The target is a YbaY family lipoprotein from an unclassified Caulobacter.

Target sequence: MRRSALSALCALGLLAACASPEKAEPAAASAVTGTVTYRERILLPPTSTLTVRLEDVSRADAPATTLAEQTRVIGPNAPPYPFRLKYEPGWIEPNHTYAVRAEIHEPDGTLRFTTTTRHAVLTQGAPSEVEIVMEAAH

Starting minibinder: QYSPEEFLERLFEAAKEEGFEISDSIKATMRKIAAEAKSFDEFMNKLERILDANNQEEMLELAEKLAAQQ

Here is the predicted structure of the unmutated complex.
């Protein structure tokens, strides 16, 4: 349901709403969350993009299957960059391995930073919140 | 009546005409769904769920329109 156009109701939801949106009543029930950063002390062009993907990586001999992806322009702020990836819970199989990948591209499409290690999530004891440090792509 | 794979290619063509873009990664997943589905209903259910999870509202509406035409 896309039309949570009941935002007016949110404004009147005294209890919890007001009790802080970060309270336990979780927007996070079907999301992977976390932060993405890099160690280099640089400023990227503000129109650089961050793409974060939730992937099924269960088969080492096959391409990953992307279950969720978001791309956004990173603003003038330096890292860390918070993210929240919604996913369809019915796609998650307990015996599969899921991981988060991240990439930063400059405005001309040049890959600047990428994940180089597996950041496992959701299944087999892995968390639903991760902190990701990317490496320079070259 | 189109197979899931044929329907999906029609969807991509229609989306291109409307100026909607979807990432190659999500397209690859949609193609996998089409190839693996055992019925058109299963295909549509899974397609709608992946598009909704990825906030592809315009693509979802287009898919529902095209499905209604067949």
């Amino acid at each position: 349901m896309r039309r949570s156009a009941l935002s007016a109701l949110c404004a009147l939801g005294l209890l919890a709403a007001c009790a802080s949106p970060e309270k336990a009543e979780p927007a996070a029930a079907s999301a992977v969350t976390g932060t993405v950063t890099y160690r280099e002390r640089i400023l990227l062009p503000p129109t650089s993009t961050l793409t974060v993907r939730l992937e099924d990586v269960s088969r080492a001999d096959a391409p990953a299957t992307t279950l969720a992806e978001q791309t956004r322009v990173i603003g003038p702020n330096a890292p860390p960059y918070p993210f929240r990836l919604k996913y369809e819970p019915g796609w998650i199989e307990p015996n599969h391995t899921y991981a988060v990948r991240a990439e930063i591209h400059e405005p001309d499409g040049t890959l600047r930073f990428t994940t180089t290690t597996r950041h496992a999530v959701l299944t087999q004891g892995a968390p639903s919140e991760v902190e990701i440090v990317m490496e320079a792509a070259h | 009546q189109y197979s899931p794979e044929e329907f999906l290619e029609r969807l991509f063509e229609a989306a291109k005409e409307e100026g909607f873009e979807i990432s190659d990664s999500i397209k690859a997943t949609m193609r996998k769904i089409a190839a693996e589905a055992k019925s058109f209903d299963e295909f549509m259910n899974k397609l709608e769920r992946i598009l909704d999870a990825n906030n592809q509202e315009e693509m979802l509406e287009l898919a529902e329109k095209l499905a209604a035409q067949q």

All structures and effects described here are computational predictions, judged at the binding interface, and none has been measured.

Q: What does I33→L do in the binder's second helix?

A: This replacement is predicted to be deleterious. I33 has no consistent contact with the target, yet with leucine there the complex can no longer be modelled with confidence. The contacts do not explain why. The starting design remains the current lead.

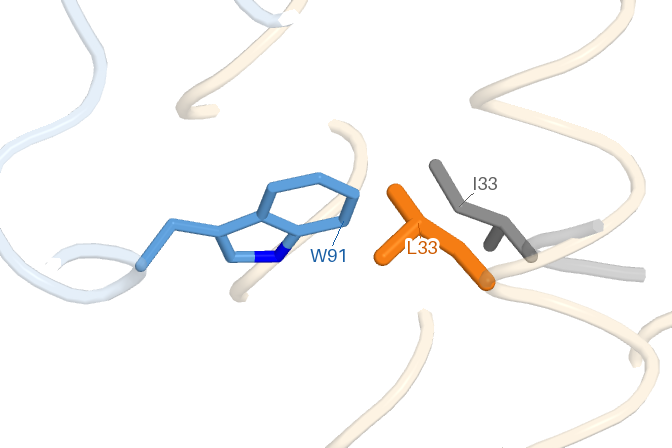
Binder replacement I33→L near target W91, with the old side chain gray, the new one orange and target residues blue. These views use one predicted model apiece and draw its polar contacts as dashes; only those that persist from model to model count as bonds in the text.

Q: How does R49→M fare in the third helix?

A: It is predicted to be strongly deleterious. The binder's R49 lies against target E88 and forms a salt bridge with it. Methionine keeps a long side chain but has no charge, and the variant finds no reliable placement. Length alone seems not to be enough here.

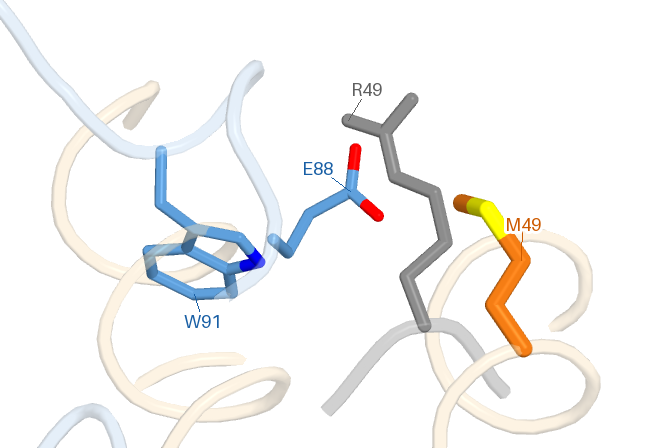
R49→M laid onto the earlier design's pose, with target E88 and W91.

Q: What about N54→V, also in the third helix?

A: The predicted effect is deleterious. The binder's N54 hydrogen-bonds to the backbone of L67 and E69, on a target strand. A valine side chain cannot make such bonds, which probably explains why the binding mode becomes uncertain.

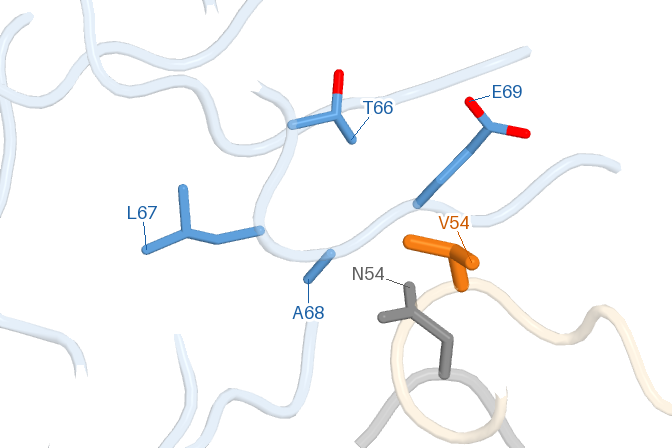
N54→V beside target T66, L67, A68 and E69.

Q: What happens with K32→S and K46→G together?

A: The pair is predicted to be strongly deleterious. K32, in the binder's second helix, hydrogen-bonds to target T65, while K46, in the third, only grazes target W91. The variant yields no dependable complex. Serine may be too short to reach T65, and glycine tends to destabilize helices, but their effects cannot be separated.

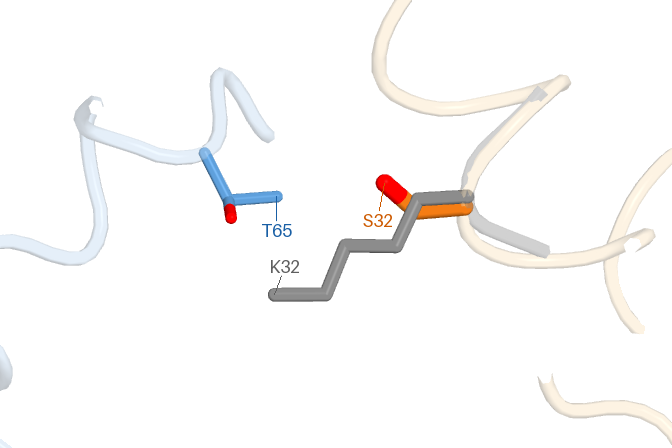
K32→S laid onto the earlier design's pose, with target T65.

Q: How does the binder respond to N55→S with E57→Q?

A: A strongly deleterious effect is predicted. The binder's loop residue N55 hydrogen-bonds to target K86, and E57, in the fourth helix, forms a salt bridge with target R2. The replacements shorten the first side chain and neutralize the second, and the binder's position becomes doubtful. This variant alone cannot show which matters more.

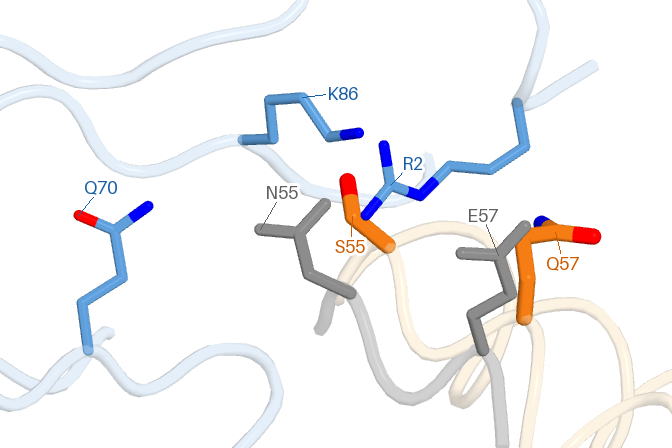
N55→S and E57→Q laid onto the earlier design's pose, with target R2, Q70 and K86.

Q: What is the effect of K46→V?

A: This variant is predicted to be strongly deleterious. Although the binder's K46 only brushes target W91, valine leaves no trustworthy model of the complex. So light a contact hardly explains the result. Lysine may contribute through its charge or by supporting the third helix.

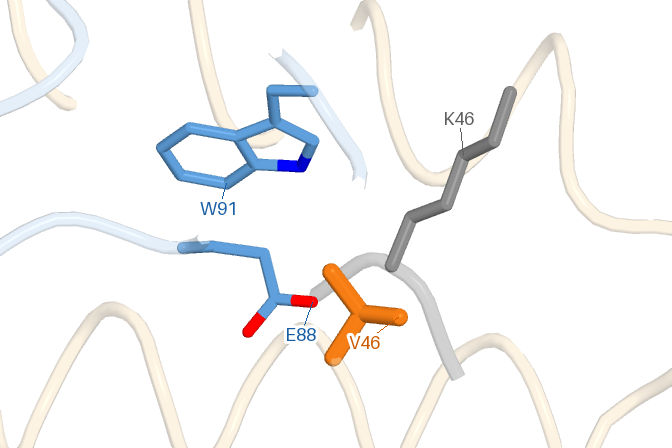
K46→V with target E88 and W91.

Q: And E57→A?

A: The replacement is predicted to be neutral, and the current lead stays. Alanine gives up the salt bridge to target R2 and makes no lasting contact of its own. That bridge appears dispensable, which casts suspicion on N55→S in the earlier pair, though that replacement is not tested alone.

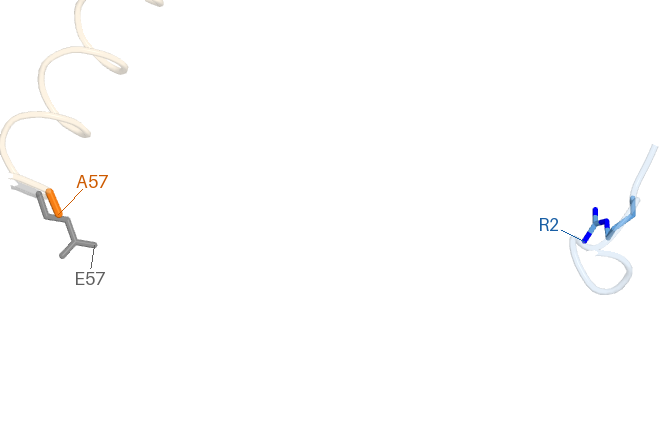
E57→A with target R2.

Q: What comes of S25→T and K32→Q in the second helix?

A: Together they are predicted to be strongly deleterious. The binder's S25 rests against target T66, and K32 hydrogen-bonds to neighbouring T65. Both new side chains can still form hydrogen bonds, but no convincing arrangement emerges. Threonine's extra methyl group or glutamine's shorter, uncharged side chain could be responsible.

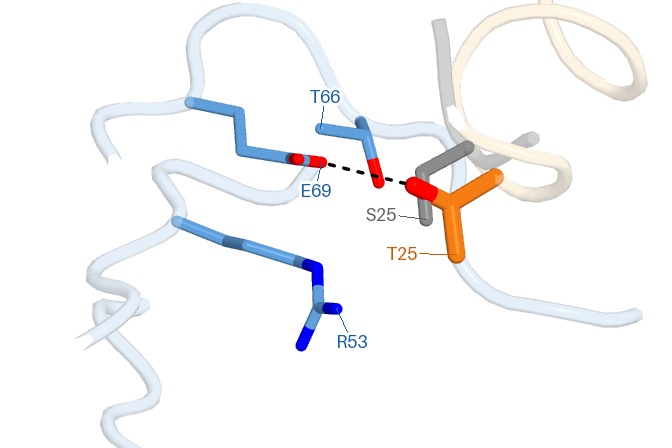
S25→T with target R53, T66 and E69.

Q: What does I26→N do in the same helix?

A: It is predicted to be strongly deleterious. The binder's I26 sits against target T66 and E69, and with asparagine the docking is unresolved. Even though those partners are polar, their side chains contain carbon atoms that a hydrophobic residue can cover. Asparagine is probably too polar for that role.

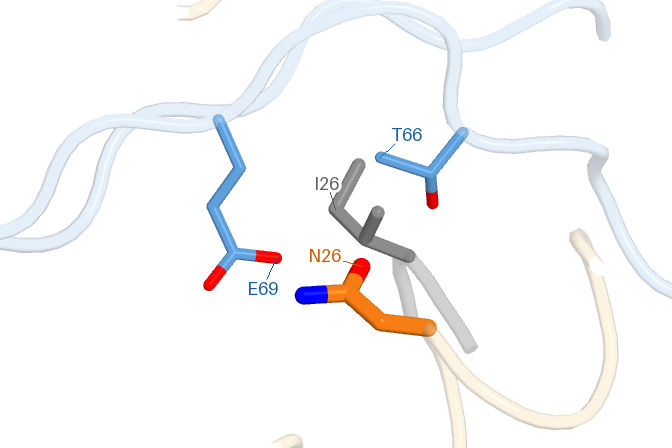
I26→N laid onto the earlier design's pose, with target T66 and E69.

Q: How does A53→V fare in the third helix?

A: This replacement is predicted to be strongly beneficial. The binder's A53 touches only target Y87, whereas valine also reaches K86 and E88 on either side. Its added methyl groups plausibly fill space where the target's strand runs into a loop. The variant becomes the current lead, and V53 is carried forward.

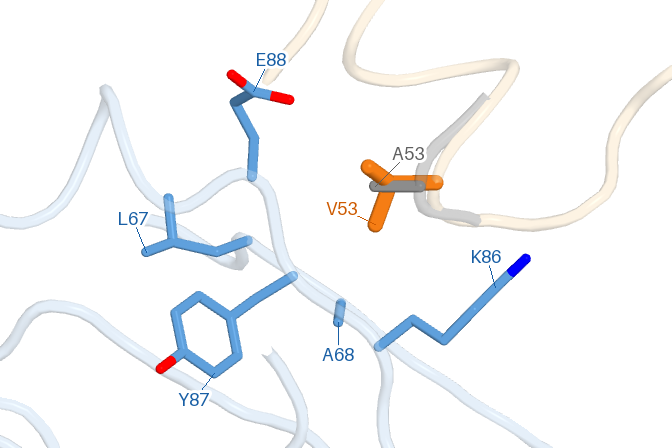
A53→V with target L67, A68, K86, Y87 and E88.

Q: What about the neighbouring replacement D52→N?

A: Against the new lead, the prediction is strongly deleterious. The binder's D52 makes only glancing contact with target K86, and asparagine makes no steady contact, while binder I33 now meets target W91. These small shifts explain little. Losing a negative charge near K86 is one possible cause.

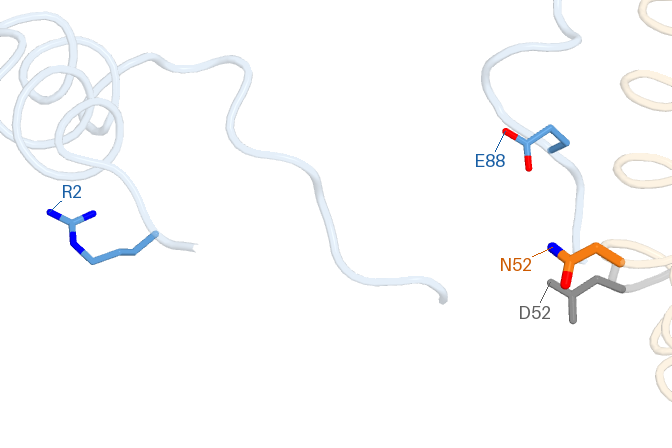
D52→N with target R2 and E88.

Q: What happens with I50→V, in the third helix?

A: The variant is predicted to be strongly deleterious. In the current lead, binder I50 nestles against target L67 and W91. Valine is just one carbon smaller, yet the complex becomes uncertain. This hydrophobic patch seems to need a side chain large enough to cover it.

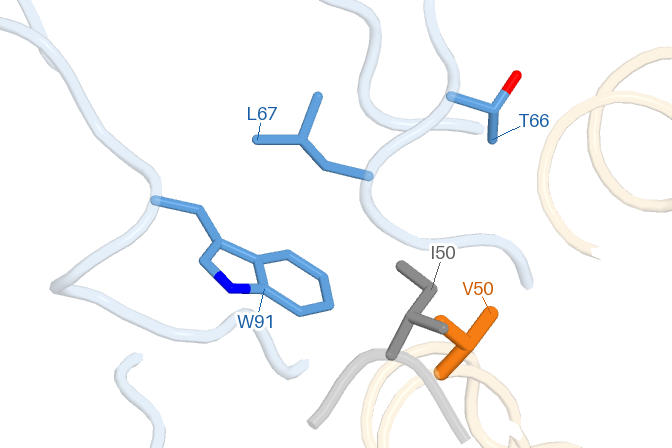
I50→V with target T66, L67 and W91.

Q: How do K46→V and R49→V behave together?

A: The combination is predicted to be strongly deleterious. Binder K46 skims target W91, and R49 lies along E88 and W91 in the current lead. With short, uncharged valines at both positions, the binder cannot be placed reliably. K46→V was already costly alone in the starting design, so the share due to R49→V is unknown.

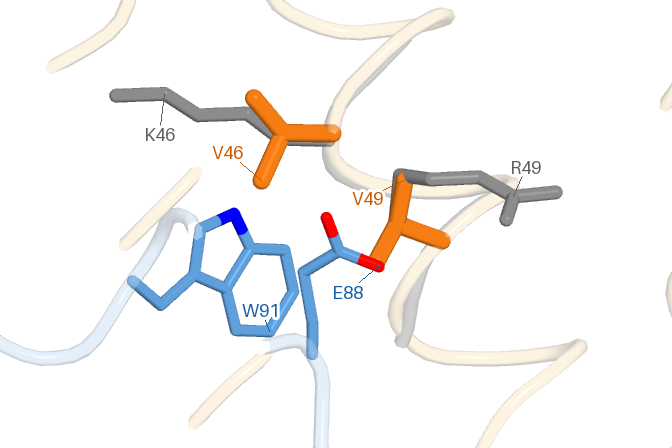
R49→V and K46→V laid onto the earlier design's pose, with target E88 and W91.

Q: What about K32→R with K46→L?

A: Here the predicted effect is strongly deleterious. Arginine keeps the hydrogen bond to target T65 and adds one to the backbone of P63, while leucine grazes W91 as lysine did. Elsewhere, binder I26 loses touch with target T66. Neither replacement can be blamed alone, but an added hydrogen bond does not guarantee a better predicted interface.

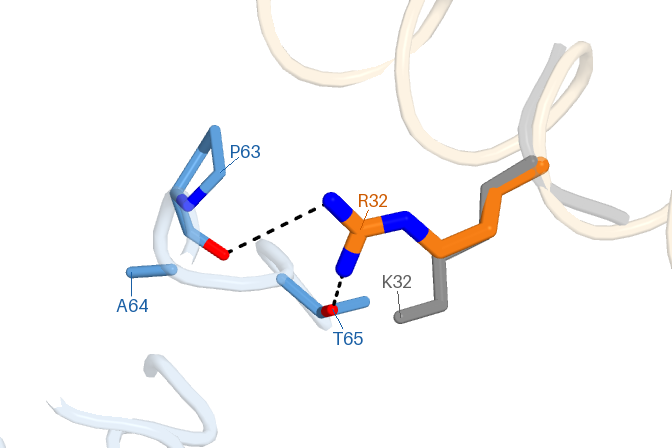
K32→R with target P63, A64 and T65.

Q: What do I26→L and I50→F do together?

A: This pair is predicted to be beneficial. Binder F50 contacts target L67 and W91 as isoleucine did, and its broad aromatic ring may cover them more fully. L26 stays against target E69 but leaves T66, and binder T29 no longer leans on T65. The gain comes despite these losses and cannot be assigned to either replacement alone. Both join V53 in the current lead.

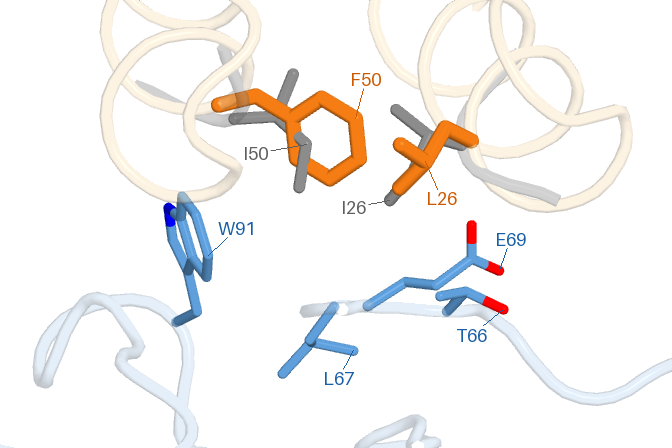
I50→F and I26→L with target T66, L67, E69 and W91.

Q: What is the effect of N54→D?

A: It is predicted to be strongly deleterious, with no credible docked structure. Aspartate has nearly the shape of the binder's N54, which bonds to the backbone of target L67 and E69, but it cannot donate a hydrogen bond and brings negative charge near E69. Taken with the valine variant, this suggests that the strand needs an amide that can both donate and accept.

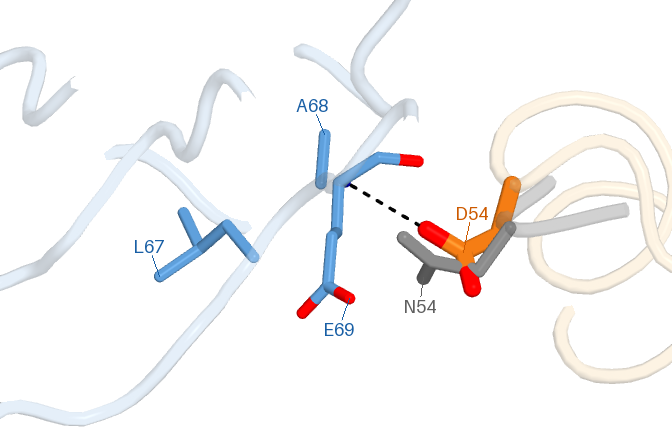
N54→D with target L67, A68 and E69.

Q: How does S23→A fare alongside K32→Y?

A: A strongly deleterious outcome is predicted. The binder's loop residue S23 hydrogen-bonds to target E69, and K32 to T65. Alanine and tyrosine only brush those partners, and binder L26 also loses its contact with E69. The polar contacts along this strand probably matter, though the two replacements cannot be weighed separately.

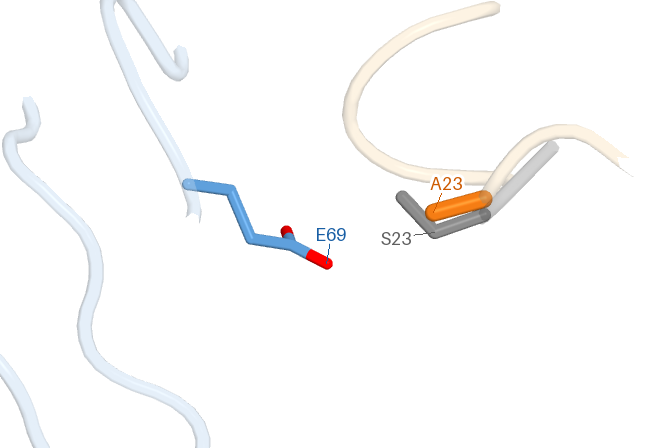
S23→A with target E69.

Q: What does S25→I do?

A: This replacement is predicted to be strongly deleterious. In the current lead, binder S25 hydrogen-bonds to target R53 and rests against T66. Isoleucine touches both but cannot make the hydrogen bond. Since threonine also appeared in a deleterious variant, the position may favor small size as well as a hydroxyl group.

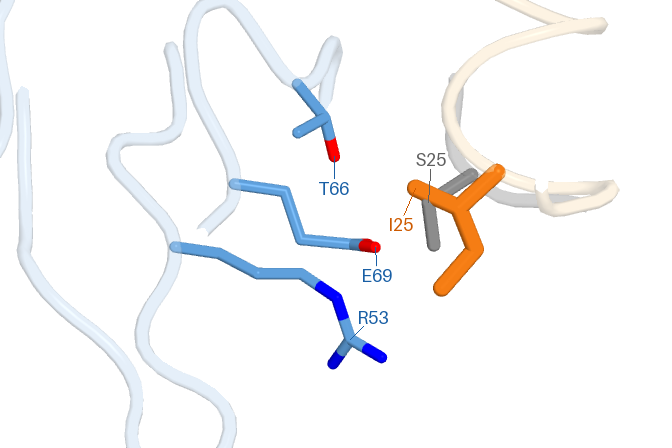
S25→I with target R53, T66 and E69.

Q: And F50→Y?

A: The variant is predicted to be strongly deleterious. Tyrosine keeps the contacts with target L67 and W91 and adds a hydrogen bond to the backbone of T66, but binder N55 loses its bond to target K86. Accommodating the hydroxyl may shift the binder, or burying it may cost more than the new bond repays.

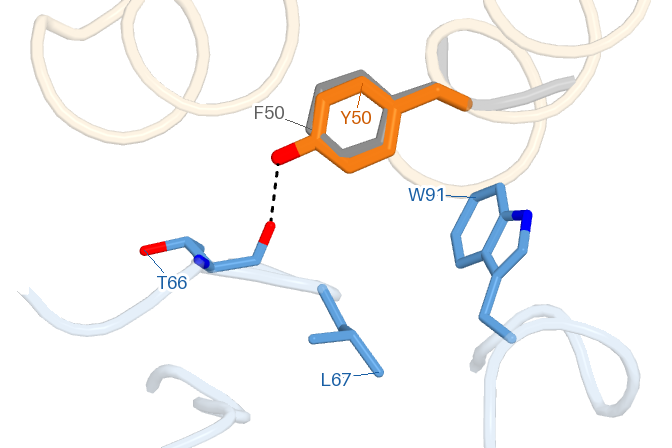
F50→Y with target T66, L67 and W91.

The best design overall carries I26→L, I50→F and A53→V. It is predicted to be a large improvement on the start, and its interface is modelled with confidence.

Final sequence: QYSPEEFLERLFEAAKEEGFEISDSLKATMRKIAAEAKSFDEFMNKLERFLDVNNQEEMLELAEKLAAQQ

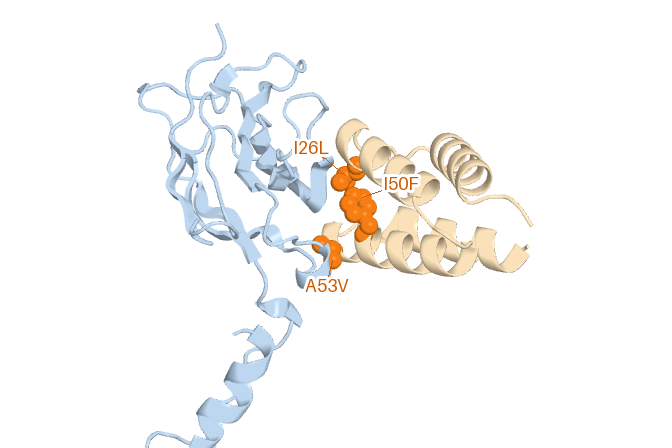
The final complex, with the target pale blue, the binder pale orange and the side chains that differ from the start shown as orange spheres.

For this target, the predictions favor a hydrophobic centre on the binder's third helix. Position 50 suits a large nonpolar side chain against target L67 and W91, with phenylalanine in the best design and both valine and tyrosine disfavored. Position 53 prefers valine to alanine, and in the final complex it meets target K86, Y87 and W91. On the second helix, position 26 is best kept hydrophobic beside target E69.

Around that centre, the predictions favor keeping the polar contacts. Binder N54 supplies an amide to the backbone of target L67 and E69, and R49 a positive charge to target E88. The small S25 bonds to target R53, and T29, never varied, to the backbone of T66. Binder S23, K32 and N55 bond to target E69, T65 and K86 respectively, although the evidence for keeping them comes from paired replacements.

The modelled results argue against shrinking position 50, making 26 polar, enlarging 25, or removing the amide at 54 or the charge at 49. They also advise caution at binder I33, K46 and D52, where replacements are costly despite little direct contact. The salt bridge from binder E57 to target R2, by contrast, is predicted to be expendable.